Biochemist: The starting design is a 65-residue minibinder against Doc, the bacterial death on curing toxin.

Target: MSFTVVILHSAKIHLKDLKSYLTRQFSSATWQATYEQLKQAIRRLETQPYVGSIPEEIETLNLSQYRQVICGMNRIIYEVRDQTVYIHIIVDTRKNLQALLLKNLIQ

Starting binder: LKELIKEGKRRTDEMIERYEKNPEEYIDEEEDEFVKDLSGDNIVFVNIPDALAKYLLIVLILHAQ

How does it sit?

Structural biologist: It wraps around Doc. The binder's first helix lies by Doc's Leu63, Arg81 and Tyr86, and an acidic loop and second helix follow a lysine-rich surface. A short strand pairs with Doc's Val5 to His9, and the third helix runs past Doc's Ile89 and Leu97. All structures and binding effects here come from a computer model, not from measurement. Each candidate is built on the incumbent, the best design so far, and replaces it only if predicted binding improves.

Biochemist: Take F34E/L60A. Phe34 nestles among Doc's Leu15, Lys16, Lys19, Trp31 and Tyr35, while Leu60 touches Doc's Glu57 and Ile77.

Structural biologist: Predicted binding is reduced. Glu34 forms a salt bridge with Doc's Lys19 but leaves Leu15 and Lys16, and Ala60 only grazes the target. The new charge pair probably cannot repay the nonpolar contact lost at the two sites.

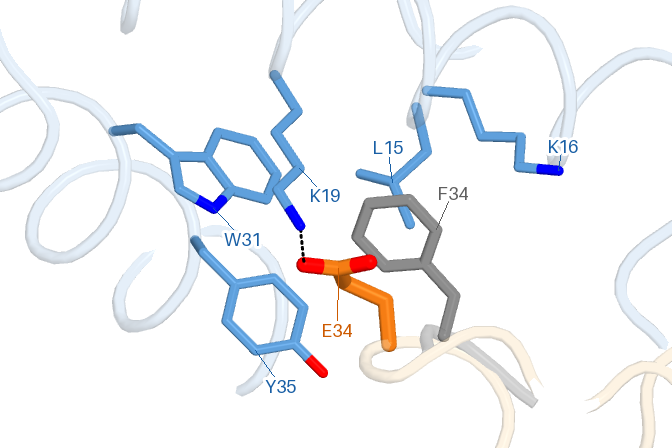
F34E beside Doc's Leu15, Lys16, Lys19, Trp31 and Tyr35, with the old side chain gray, the new one orange and target residues blue. Each close-up shows one of several predicted models, with close polar atoms joined by dashes; the text goes by what most predictions agree on, which may be fewer bonds.

Biochemist: What about F34S/D37E? Besides the phenylalanine, it replaces an aspartate that hydrogen-bonds to Doc's Tyr35 and pairs with Lys39.

Structural biologist: Predicted binding is unchanged. Ser34 hydrogen-bonds to Doc's Lys19 and Tyr35, and Glu37 keeps the salt bridge. The binder's Val35 moves against Doc's Leu15 and Lys16, which may compensate for the missing ring.

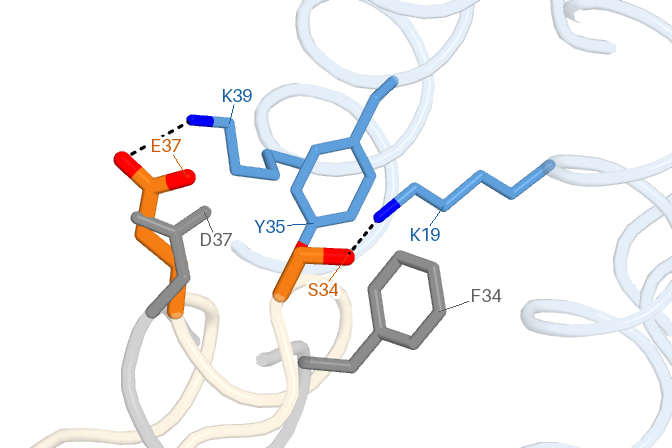
F34S/D37E near Doc's Lys19, Tyr35 and Lys39, with the old binder laid onto the new pose.

Biochemist: In E20P/L38R, the outgoing Glu20 hydrogen-bonds to Doc's Tyr86, and Leu38 leans on Doc's Lys39.

Structural biologist: Computed binding goes down. Pro20 loses the hydrogen bond, and Arg38 finds no lasting partner. Proline can strain a helix, and Doc's Lys39 and Arg43 could repel the arginine, so either mutation may be responsible.

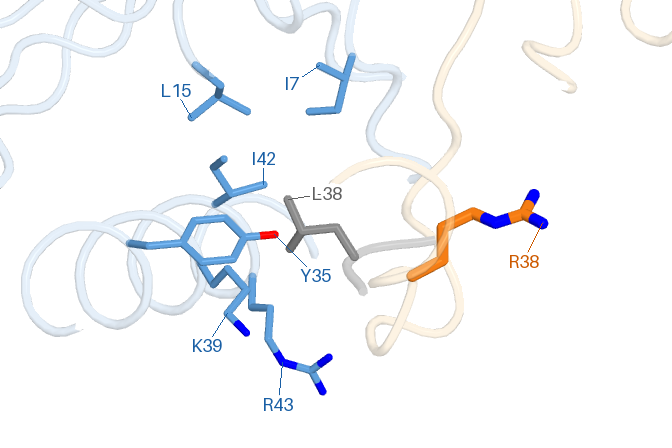
L38R with Doc's Ile7, Tyr35, Lys39, Ile42 and Arg43.

Biochemist: How does L38M/A64E fare? It changes that same leucine and an alanine that just brushes Doc's Thr93.

Structural biologist: There is no predicted gain or loss. Met38 reaches Doc's Tyr35, Lys39 and Ile42, and Glu64 pairs with Doc's Arg75. A flexible nonpolar chain seems acceptable at 38, but the added contacts bring no evident benefit.

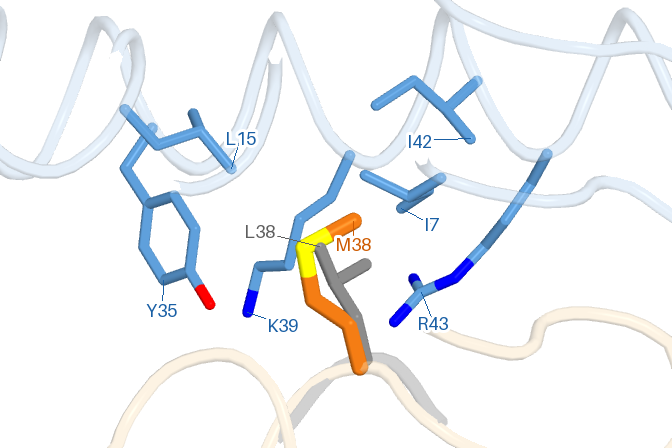
L38M with Doc's Tyr35, Lys39 and Ile42.

Biochemist: A53V/H63S alters the third helix, where Ala53 meets Doc's Ile89 and His63 meets Doc's Glu57.

Structural biologist: Computed binding holds steady. Val53 adds Doc's Ser10 and His88, and Ser63 still touches Glu57. The binder's Leu57 trades Doc's Val91 for Leu100 and Leu101, suggesting that the helix resettles into an equivalent fit.

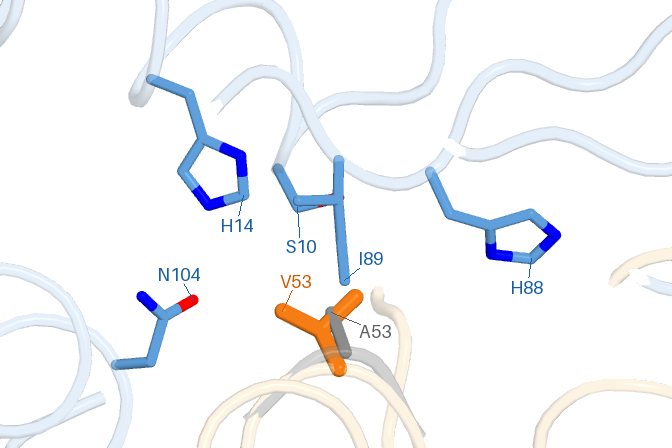
A53V near Doc's Ser10, His88 and Ile89.

Biochemist: And A53P/K54P? That replaces the same alanine and a lysine that skims Doc's Leu101.

Structural biologist: Predicted binding stays about level. Pro53 has no stable contact, but Pro54 takes over against Doc's Ile89. These positions lie near the start of the helix, where proline is usually easier to accommodate.

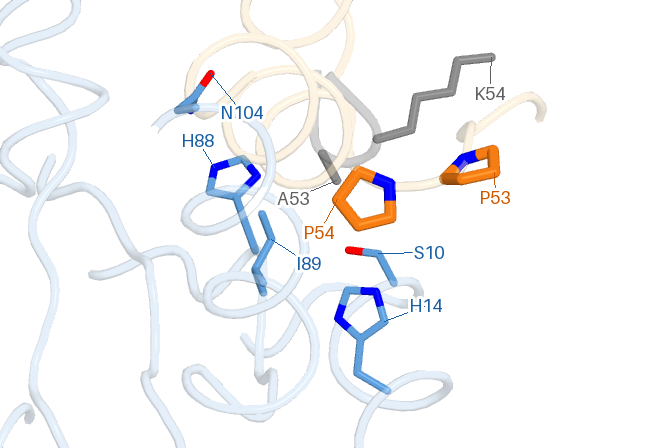
A53P/K54P near Doc's Ser10, His88 and Ile89.

Biochemist: Consider Y19E/V44A. Tyr19 rests on Doc's Val6 and Tyr86. Val44 also touches Val6, while its backbone bonds to Doc's Val5 and Ile7.

Structural biologist: This is predicted to weaken binding. Glu19 hydrogen-bonds to Doc's Tyr86 and Ala44 preserves the strand pairing, but neither covers Val6. Losing both nonpolar contacts there is a plausible cause.

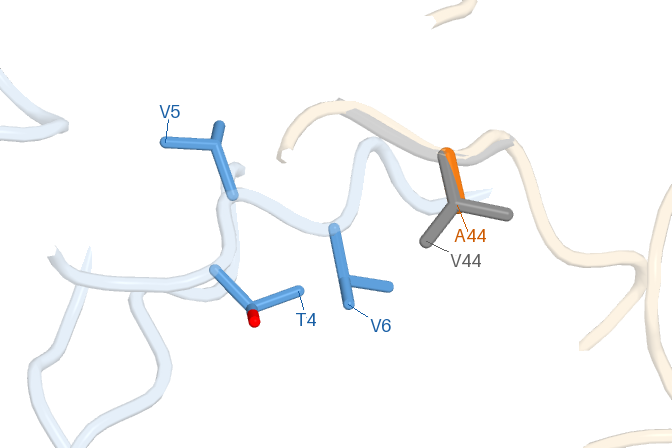
V44A opposite Doc's Thr4, Val5 and Val6.

Biochemist: In K9L/D28S, the original Lys9 lies along Doc's Leu63 and hydrogen-bonds to Gln65, and Asp28 pairs with Doc's Lys12.

Structural biologist: That gives a predicted loss. Leu9 touches Doc's Leu63 and Tyr66 but cannot make the hydrogen bond. Ser28 hardly reaches Lys12, and the binder's Asp32 also loses its bridge to that lysine. The polar links apparently outweigh the added packing.

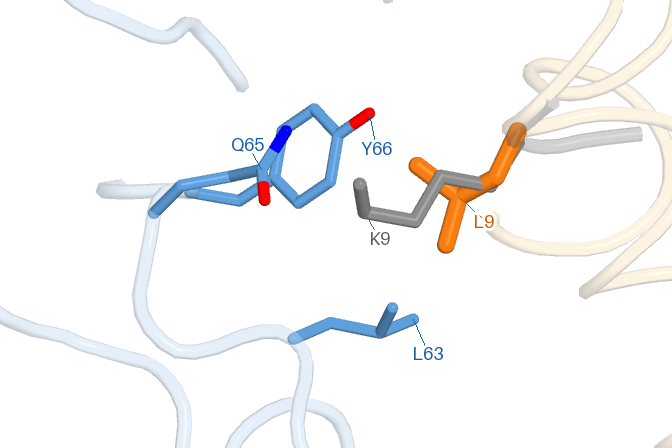
K9L beside Doc's Leu63, Gln65 and Tyr66.

Biochemist: What does L38F/I61M do? Leu38 sits against Doc's Lys39, and Ile61 against Doc's Leu97 and Leu101.

Structural biologist: It leaves predicted binding unchanged. Phe38 spreads over Doc's Ile7, Lys39, Ile42 and Arg43, while Met61 exchanges Leu101 for Gln98. Position 38 again seems to have room for a larger hydrophobic group without rewarding it.

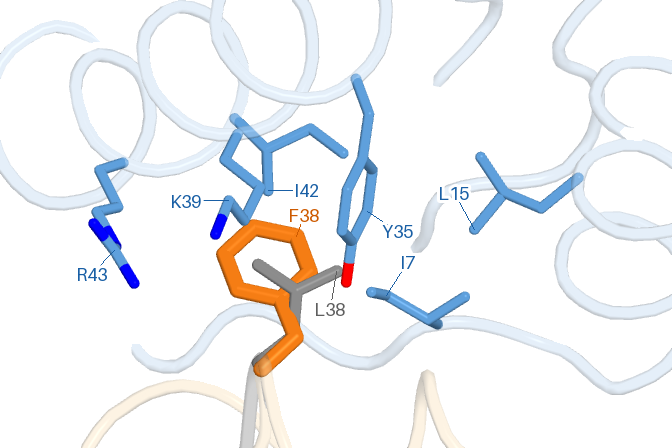
L38F with Doc's Ile7, Lys39, Ile42 and Arg43.

Biochemist: D32N/F45K replaces an aspartate bridging Doc's Lys12 and Lys16, and a phenylalanine lying on Doc's Ile7 and Lys12.

Structural biologist: It is expected to reduce affinity. Asn32 has no dependable contact, and Lys45 remains by Doc's Lys12 but leaves Ile7. Both mutations make the binder more positive beside target lysines, a likely mismatch, and hydrophobic cover is lost too.

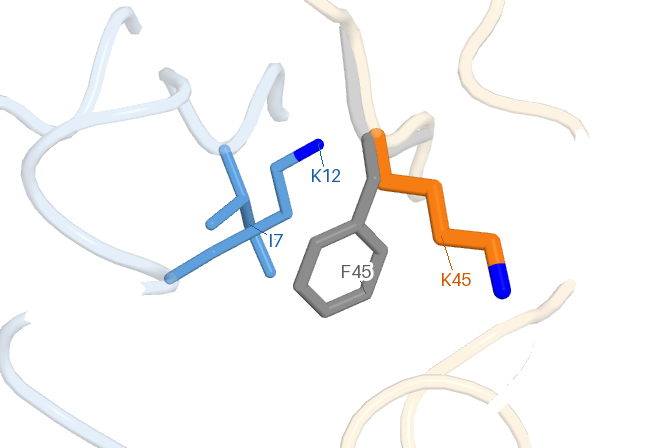
F45K beside Doc's Ile7 and Lys12.

Biochemist: How about V44K/I58L? Val44 is the strand residue on Doc's Val6, and the binder's Ile58 touches Doc's Leu101.

Structural biologist: Computed binding barely moves. Lys44 keeps the backbone bonds and lies against Doc's Thr4 instead, while Leu58 retains Leu101. So valine looks dispensable at 44, at least with the binder's Tyr19 still available to cover Val6.

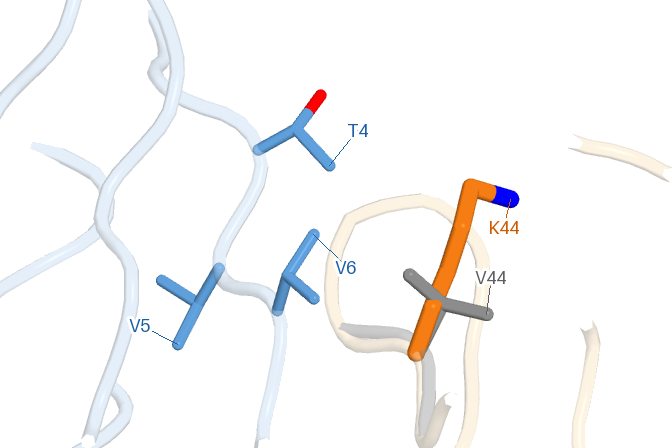
V44K opposite Doc's Thr4, Val5 and Val6.

Biochemist: With E30D/I61Y, the outgoing residues are a loop glutamate paired with Doc's Lys12 and the isoleucine on Doc's Leu97 and Leu101.

Structural biologist: Predicted binding is improved, and this becomes the incumbent. Tyr61 spans Doc's Leu97, Gln98 and Leu101, and the binder's Lys54 and Leu57 gain contacts with Doc's Asn104 and Leu101. Asp30 has no firm partner in this model. Better seating of the third helix may explain the gain, though neither mutation is tested alone.

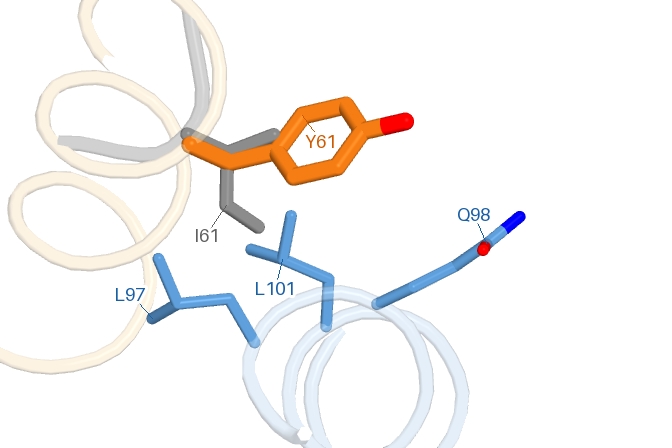
I61Y with Doc's Leu97, Gln98 and Leu101.

Biochemist: On that background comes D13F/V46A. Asp13 pairs with Doc's Arg81 but sits near the like-charged Glu79. Val46 contacts Doc's Val6 and Leu8, with backbone bonds to Ile7 and His9.

Structural biologist: Computed binding falls. Phe13 rests on Doc's Arg81 without a salt bridge, although the binder's Glu20 picks one up. Ala46 keeps only its backbone bonds. Removing the repulsion probably does not offset uncovering Doc's Val6 and Leu8.

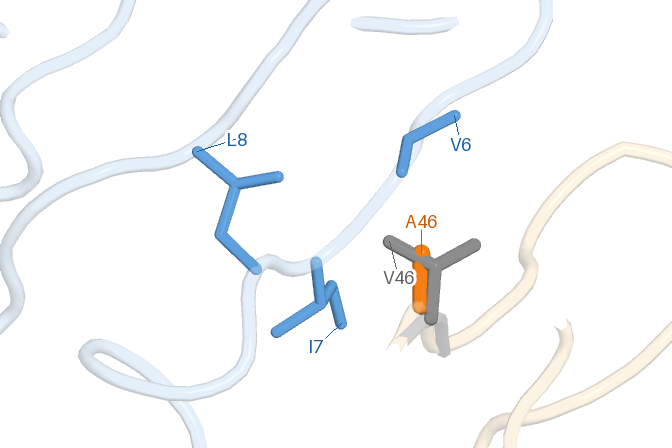
V46A opposite Doc's Val6, Ile7 and Leu8.

Biochemist: F34P/L56F changes the phenylalanine by Doc's Trp31 and Tyr35, plus a leucine touching Doc's Ile58 and Ile89.

Structural biologist: The result is a predicted loss. Phe56 adds Doc's Leu63 and Tyr66, but Pro34 retains only Lys19 and may disturb the second helix. That cost could mask any benefit at 56, or the new ring could itself be too bulky.

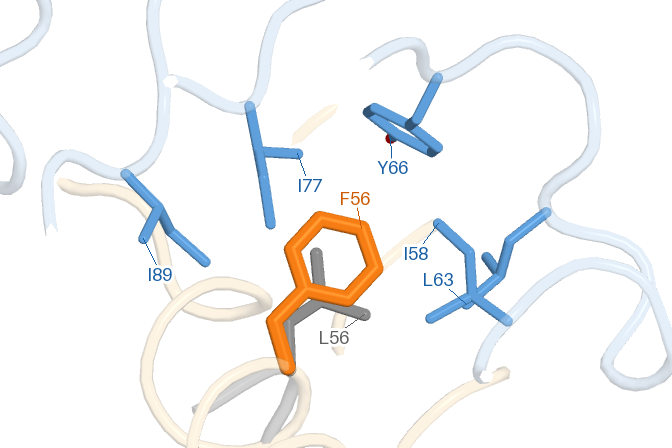
L56F among Doc's Ile58, Leu63, Tyr66 and Ile89.

Biochemist: And I48V/L56I? Ile48 touches Doc's Leu8 and makes a backbone bond to His9, and Leu56 lies between Doc's Ile58 and Ile89.

Structural biologist: This is expected to enhance affinity, so both mutations join the incumbent. Val48 keeps the same partners, while Ile56 touches only Doc's Ile89. The contacts do not explain the gain; a subtler improvement in shape is possible.

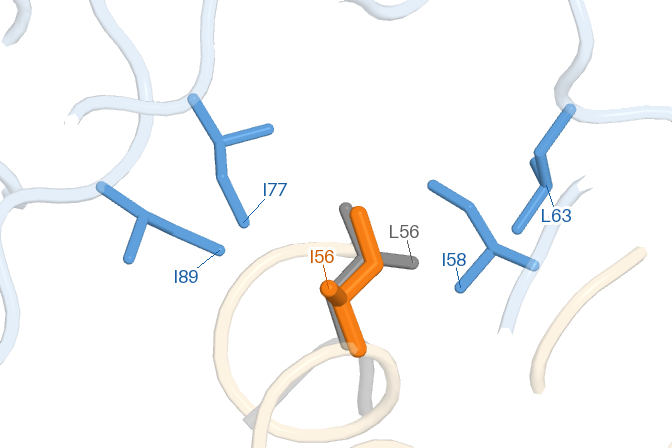
L56I among Doc's Ile58, Leu63, Ile77 and Ile89.

Biochemist: I43L/V44I concerns the strand, where Ile43 meets Doc's Ile7 and Glu46, and Val44 meets Doc's Val6.

Structural biologist: Predicted binding is essentially the same. Leu43 touches Doc's Val5 and Ile7, and Ile44 preserves both the pairing and the Val6 contact. Similar hydrophobic chains appear interchangeable here.

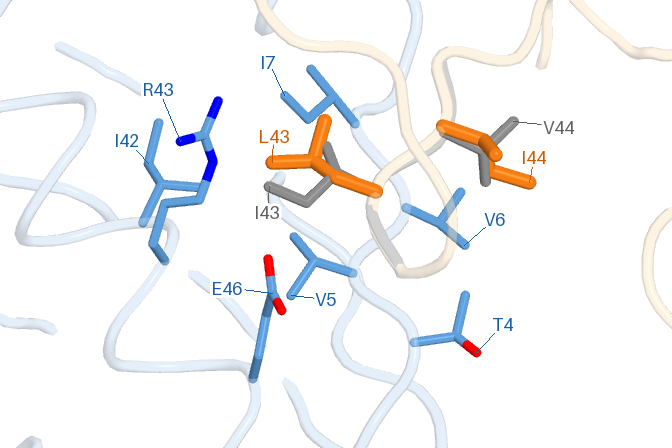
I43L/V44I opposite Doc's Val5, Val6, Ile7 and Glu46.

Biochemist: What about F34V/V48Q, replacing the ring in Doc's Leu15, Trp31 and Tyr35 patch and the valine on Doc's Leu8?

Structural biologist: Computed binding goes down. Val34 reaches only Doc's Tyr35, and Gln48 keeps its backbone bond but leaves Leu8. Both sites give up nonpolar contact, which probably accounts for the drop.

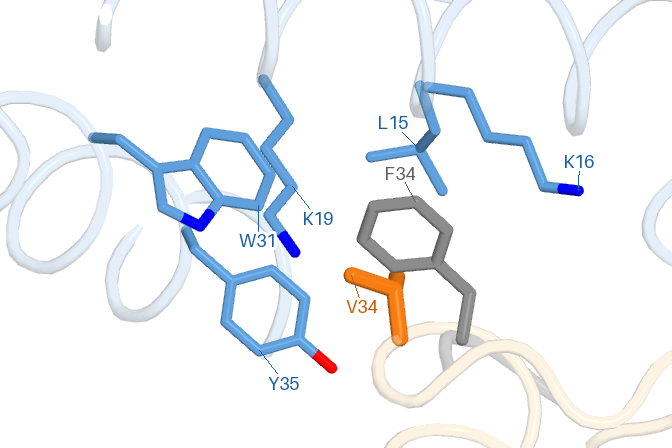
F34V with Doc's Leu15, Lys19, Trp31 and Tyr35.

Biochemist: F34Y/V59I adds a hydroxyl to that ring and enlarges a valine touching Doc's Glu57, Ile58 and Leu61.

Structural biologist: Predicted binding is reduced. Ile59 keeps the same neighbors, and Tyr34 keeps most, but it and the binder's Glu33 no longer lie against Doc's Lys19. The hydroxyl may fit poorly or Ile59 may crowd its site; such modest changes leave the cause uncertain.

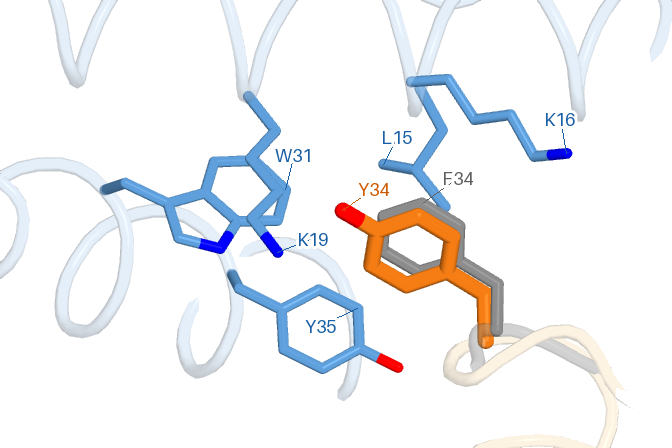
F34Y with Doc's Leu15, Lys16, Lys19, Trp31 and Tyr35.

Biochemist: Then L38T/I43N. In the incumbent, both old residues touch Doc's Ile7, with Leu38 also on Lys39 and Ile43 on Glu46.

Structural biologist: It is predicted to weaken binding sharply. Thr38 makes no sustained contact, and Asn43 touches only Doc's Val5. The binder's Asn42 also loses its hydrogen bond to Doc's Glu46. Two polar replacements around Ile7 likely break up a shared hydrophobic cluster.

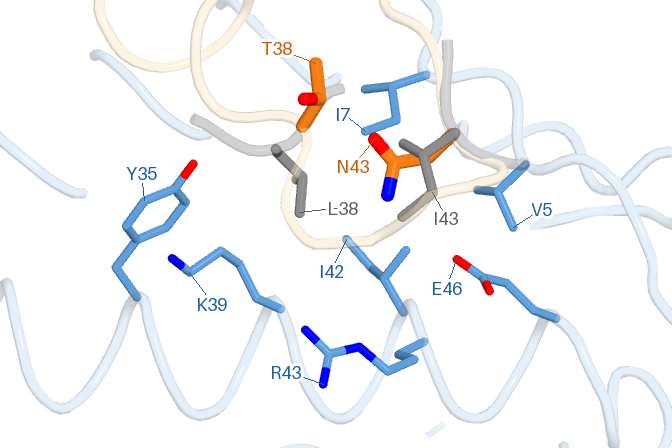
L38T/I43N near Doc's Val5, Ile7, Lys39 and Glu46.

Biochemist: Which design comes out best overall?

Structural biologist: The one carrying E30D/I48V/L56I/I61Y, whose predicted binding is far better than the start's, with a confidently modelled interface. In this model Asp30 does pair with Doc's Lys12, and Tyr61 holds only Leu97, so those fine details are uncertain.

Final binder: LKELIKEGKRRTDEMIERYEKNPEEYIDEDEDEFVKDLSGDNIVFVNVPDALAKYILIVLYLHAQ

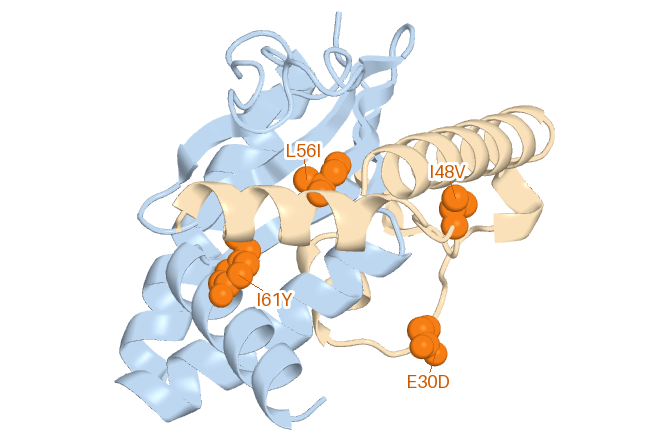
The final complex, with Doc pale blue, the binder pale orange and the side chains that differ from the start as orange spheres.

Biochemist: So what does Doc want from a binder?

Structural biologist: The predictions favor a strand paired with Doc's Val5 to His9 and surrounded by nonpolar side chains. On one side, binder positions 38, 43 and 45 cover Doc's Ile7; on the other, Tyr19, Val46 and Val48 cover Doc's Val6 and Leu8. Position 38 accepts leucine, methionine or phenylalanine, 43 accepts isoleucine or leucine, and 44 even tolerates lysine.

They also favor acidic binder residues at 28 to 33 and at 37, facing Doc's lysines, and keeping the polar links of the binder's Lys9, Asp13 and Glu20. Phenylalanine is the safest choice at 34, although serine holds level alongside Glu37. The best third helix has Ile56 on Doc's Ile89 and Tyr61 on Doc's Leu97.

The predictions discourage positive charge at 38 or 45, small polar residues at 38 and 43, and stripping the nonpolar cover from Doc's strand. Extra contacts alone often bring no computed gain. Since all the mutations come in pairs, each single-position preference remains an inference.